The starting design is an 86-residue minibinder that lays its β-sheet against the C-terminal part of a WD repeat-containing protein from Reticulomyxa filosa.

Target: MDIQFVLELTVFKGHEGTVLNVKYSPYETNTICSGSCDESIRLWDIRSNKQINIFKGHTNYVRVIEYLPFVNNNNNNGDGTSIINSNIICSGSEDNTIRFWDIRNNKQLHVIKGSQNEDGGIMSLTFLALKNKENVSKKTDNSICNVNLCYGSIQGPIRIWG

Starting design: QDLRERNRLVHNLPDGRRVVIRDFDFSDPKNRRARQVIIDPDGKETEKEVDLENAVVVKQGDWYLVITEVEGRPLFGYVRDPALLQ

The binder's seventh strand makes backbone hydrogen bonds from P74, F76 and Y78 to target G162, V147 and C145. Beside it, binder V56, L65 and I67 cover a largely hydrophobic patch that includes target L68, I88, F100 and L109. Binder residues 6 to 10 follow a target loop running from N142 to N146.

All structures here are computed, and every verdict on binding comes from a prediction, with nothing measured. Each trial alters the best design so far, called the template.

## Trial 1: positions 6, 65 and 73

R6→L, L65→V and R73→L together are disfavored by the calculation. Binder L6 and V65 keep their predecessors' partners, but L73, on the seventh strand, gives up the arginine's contact with target W161. Binder L9 also leaves the target loop. Either loss could matter, and no single substitution can be blamed.

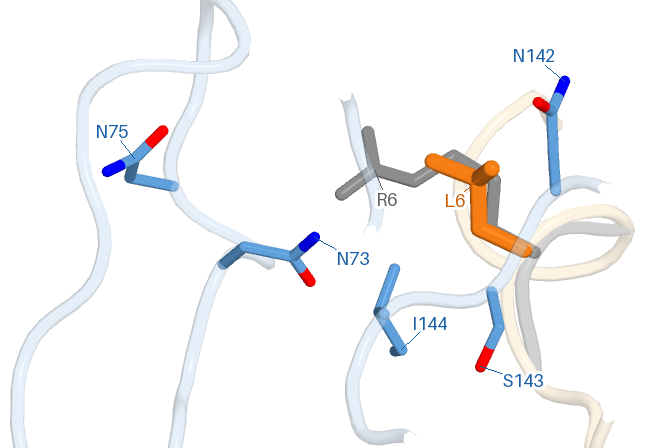
R6→L near target N142, S143 and I144, with the old side chain gray, the new one orange and target residues blue. Each close-up shows one of several predicted models, with close polar atoms joined by dashes; only those that persist from model to model count as bonds in the text.

## Trial 2: positions 65 and 76

With L65→W and F76→L, predicted binding is essentially unchanged. The tryptophan, on the sixth strand, extends to target V147. The leucine keeps the backbone bond and target F100, but trades F127, L149 and other neighbors for W161. The patch seems to tolerate this redistribution of bulk, and the template stays.

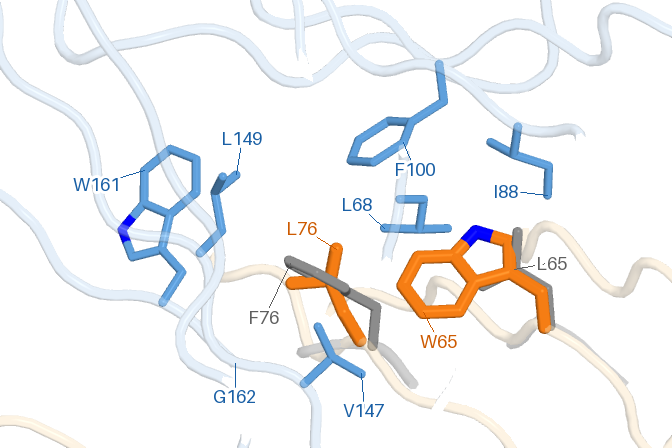
L65→W and F76→L among target L68, I88, F100, V147 and W161.

## Trial 3: positions 3, 10 and 79

The combination of L3→R, V10→N and V79→I underperforms in silico. Binder R3 gains a salt bridge to target D79, N10 preserves the bond to target N146, and I79 loses a faint contact with target C145. Meanwhile, binder R6 and R8 lose their hydrogen bonds to the target loop, which may outweigh the new charge pair.

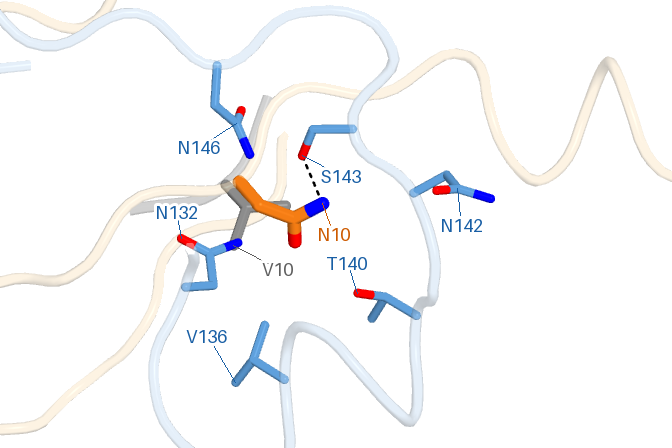
V10→N beside target N142, S143 and N146.

## Trial 4: positions 7 and 59

A design carrying N7→Y and K59→W is predicted to bind more weakly. On the fifth strand, W59 makes a backbone hydrogen bond to target R104, while Y7 loses the asparagine's light touch on target I144 and C145. The binder shifts, and its R6 and R8 again lose their bonds to the target loop, a plausible cost.

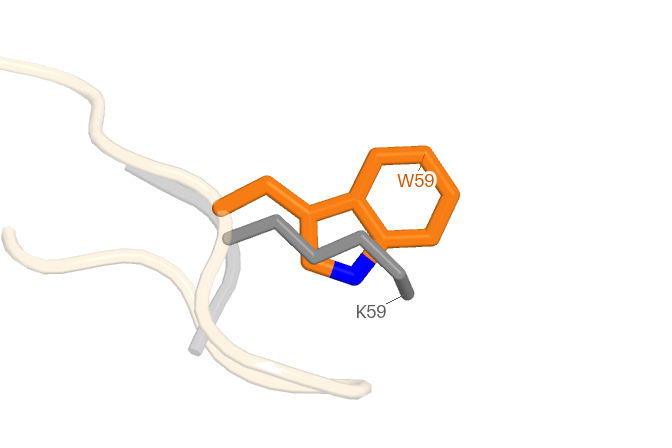
K59→W, with no target residue close enough to be drawn.

## Trial 5: position 65

L65→W alone comes out level with the template and is not kept. The larger ring retains target L68 and I88 and adds F100 and V147. However, binder F76 loses target F100 and F127, so the two aromatic side chains may be competing for the same surface.

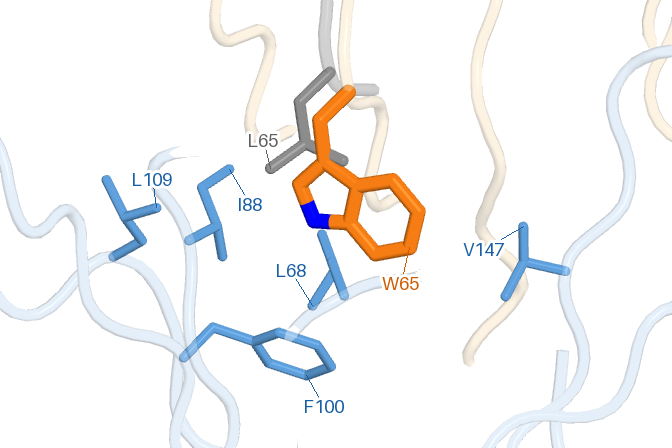
L65→W among target L68, I88, F100 and V147.

## Trial 6: position 79

V79→D sharply reduces predicted binding. The valine, on the seventh strand, only grazes target C145, and the variant yields no reliable pose, so contacts cannot explain the drop. Aspartate is charged and poorly suited to β-strands, and it may unsettle the strand that pairs with the target.

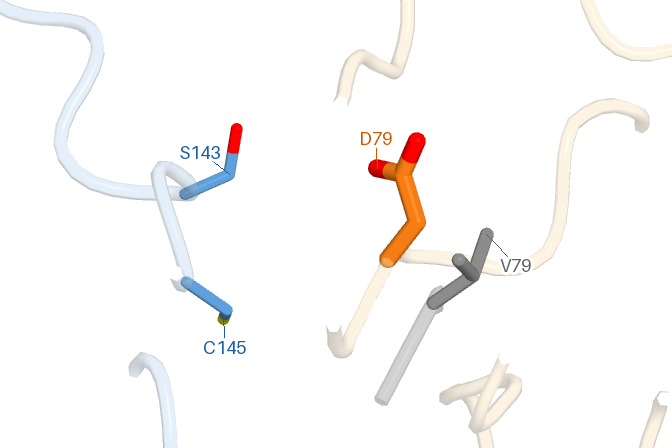
V79→D near target S143 and C145.

## Trial 7: positions 56 and 65

Pairing V56→M with L65→W improves predicted binding, and this design becomes the template. On the fifth strand, methionine keeps the valine's contacts with target L109 and H110 and stretches to I88 and F100. Binder W65 now meets target L68, I88, F100, F127 and V147. Since tryptophan alone made no difference, methionine appears to supply the gain, perhaps by filling space beside the ring. Whether it would help without W65 is untested.

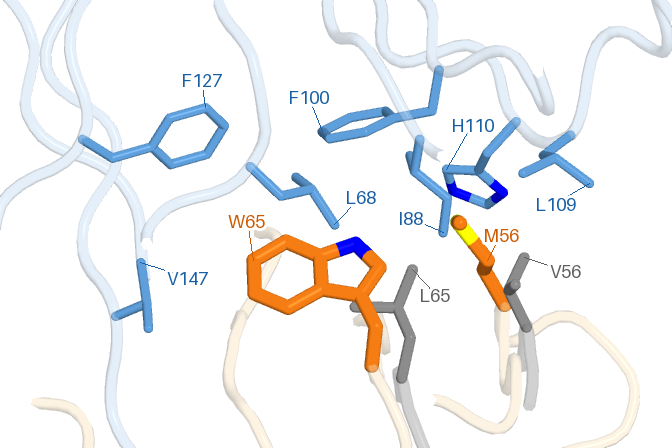
V56→M and L65→W against target I88, F100, L109, H110 and F127.

## Trial 8: position 76

F76→L leaves the prediction about where it was, so the template keeps phenylalanine. Leucine holds the backbone bond to target V147 and still lies against L149 and W161, but no longer reaches F100 or I112. The ring's extra reach seems dispensable.

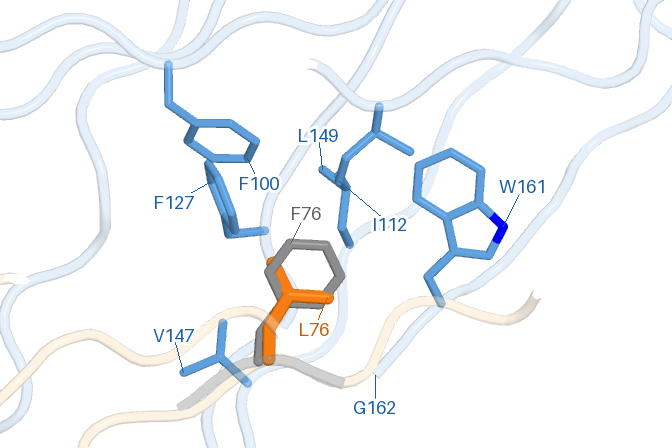
F76→L among target F100, I112, V147, L149 and W161.

## Trial 9: position 56

M56→F comes out far behind in the prediction. Where methionine touched target I88, F100, L109 and H110, phenylalanine meets only L109, and binder R6 and L9 lose contacts along the target loop. A flexible chain can probably settle into this space in a way that a rigid ring cannot.

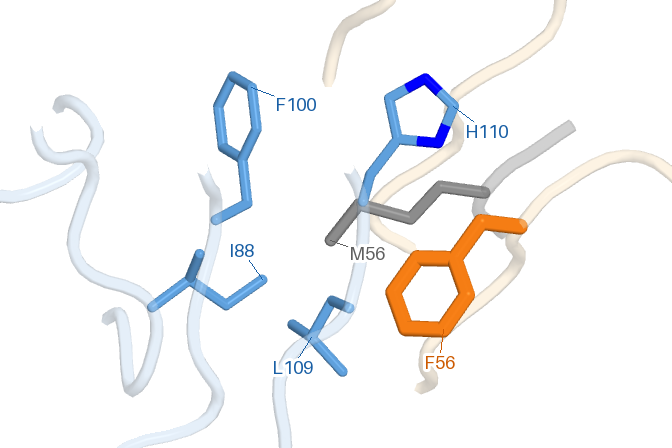
M56→F beside target I88, F100, L109 and H110.

## Trial 10: positions 9, 67 and 76

The calculation strongly disfavors L9→M, I67→F and F76→Y together. In the template, L9 rests on target C145 and N146, I67 on target F100 and H110, and F76 in the hydrophobic patch. The variant cannot be placed with confidence. Crowding or a buried tyrosine hydroxyl could be responsible, but the effects cannot be separated.

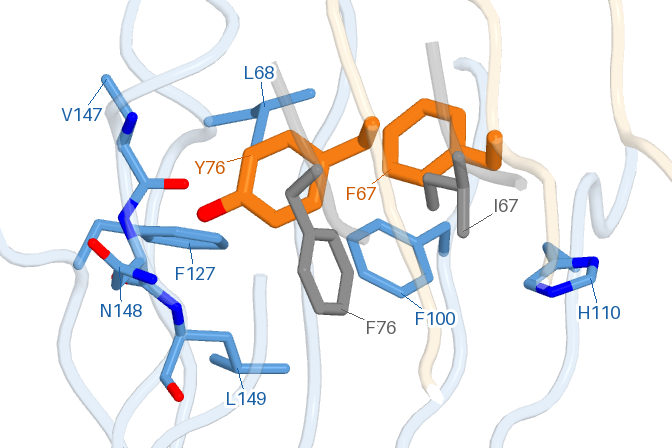
I67→F and F76→Y near target F100, H110, F127 and L149.

## Trial 11: position 18

R18→S has no clear effect on predicted binding and is not carried forward. Serine removes a salt bridge from the binder's second strand to target D141, while another appears between binder E45 and target K139. The original pair may contribute little, or the new one may compensate.

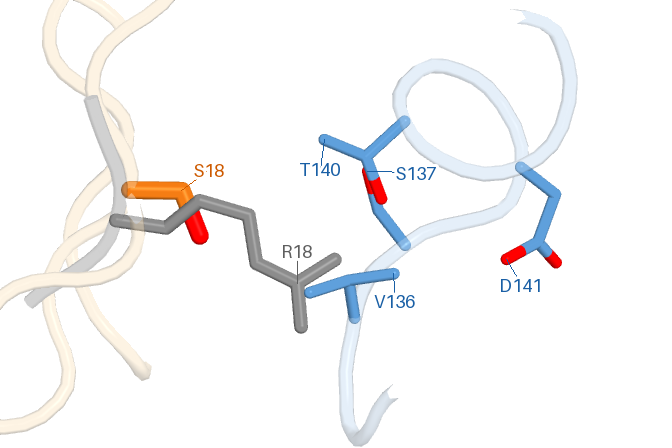
R18→S near target T140 and D141.

## Trial 12: position 69

With E69→Y, the design is predicted to bind more tightly and becomes the template. The glutamate, on the sixth strand, had no lasting partner on the target. Tyrosine both leans on target H110 and hydrogen-bonds to it, a natural role for an aromatic ring with a polar tip. Binder Q60 also gains a bond to target S86, and binder Y78 reaches target L68 and I84, which may add to the benefit.

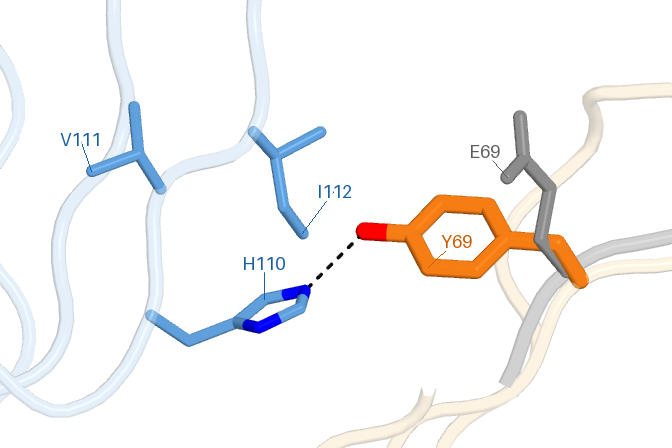
E69→Y beside target H110, V111 and I112.

## Trial 13: positions 1 and 65

Q1→D with W65→I underperforms by a wide margin in silico. Isoleucine keeps target L68 and I88 but falls short of F100, F127 and V147, and several contacts with the target loop disappear. Losing the large ring is the likelier cause, since binder Q1 only brushed target N142, although the new aspartate cannot be excluded.

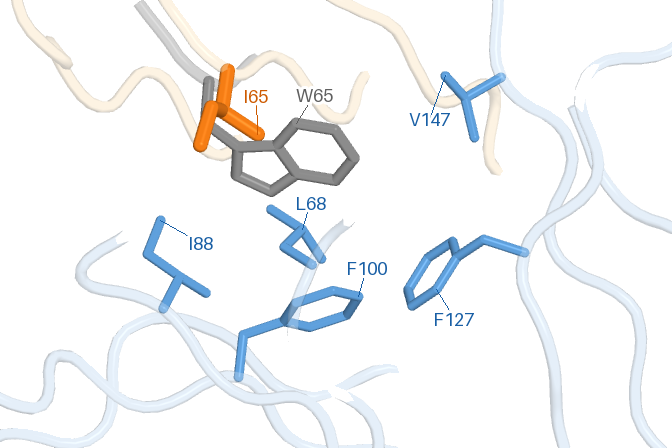
W65→I among target L68, I88, F100, F127 and V147.

## Trial 14: positions 55, 68 and 76

A55→S, T68→V and F76→L come out ahead in the prediction, and all enter the template. Binder S55, in a loop, skims target H110 as alanine did. On the sixth strand, neither threonine nor valine at 68 has a steady target contact. Binder L76 keeps the backbone bond and target L149 and W161, while binder P74 picks up target I112. The contacts do not explain the gain. Leucine alone was neutral earlier, so the other substitutions may help indirectly, perhaps by steadying the sheet.

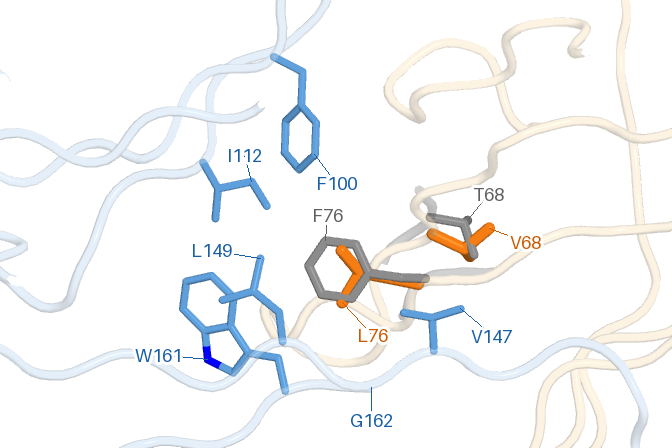
F76→L and T68→V, with target F100, I112, V147, L149 and W161.

## Trial 15: position 6

Predicted binding is reduced by R6→A. Arginine lay against target N142 and I144 and paired its backbone with the latter. Alanine does neither, and binder R8 and L9 lose contacts too. Leucine preserved the position's contacts in trial 1, suggesting that side-chain bulk matters more here than charge.

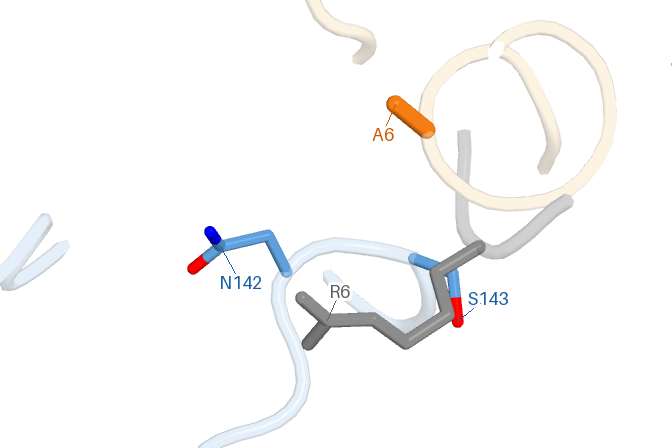
R6→A near target N142 and S143, with the old binder laid onto the new pose.

## Trial 16: position 74

P74→I is neither favored nor disfavored by the calculation, and the template stands. Isoleucine loses target I112 but keeps W161 and the backbone bond to G162, which may be this position's main job.

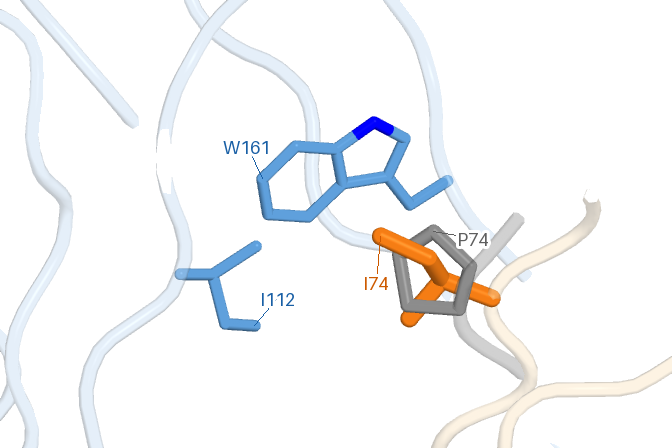
P74→I beside target I112 and W161.

## The final design and what the target wants

The best design is that of trial 14, carrying A55→S, V56→M, L65→W, T68→V, E69→Y and F76→L. It far outperforms the starting design in silico, and its interface is predicted with confidence.

Final design: QDLRERNRLVHNLPDGRRVVIRDFDFSDPKNRRARQVIIDPDGKETEKEVDLENSMVVKQGDWYWVIVYVEGRPLLGYVRDPALLQ

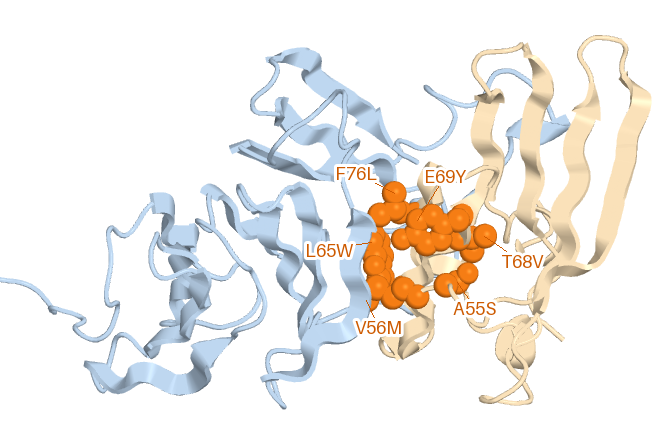
The final complex, with the target pale blue, the binder pale orange and side chains that differ from the start as orange spheres.

The predictions favor a binder that pairs its backbone with the target through positions 74, 76 and 78 and fills the hydrophobic patch around target I88 and F100. That patch is best served by a flexible methionine at binder position 56 together with a broad tryptophan at 65, while a tyrosine at 69 engages target H110 at its edge. Position 76 accepts leucine or phenylalanine, and 74 accepts proline or isoleucine. A sizeable side chain at 6 appears to help hold the target loop around I144.

The substitutions to avoid, by these predictions, are phenylalanine at 56, aspartate at 79, alanine at 6 and probably a smaller residue in place of W65. Extra bulk at 67 and 76 is suspect, though tested only in combination. Individual salt bridges show little computed benefit, and designs that gain a polar contact while losing their backbone bonds to the target loop come out behind.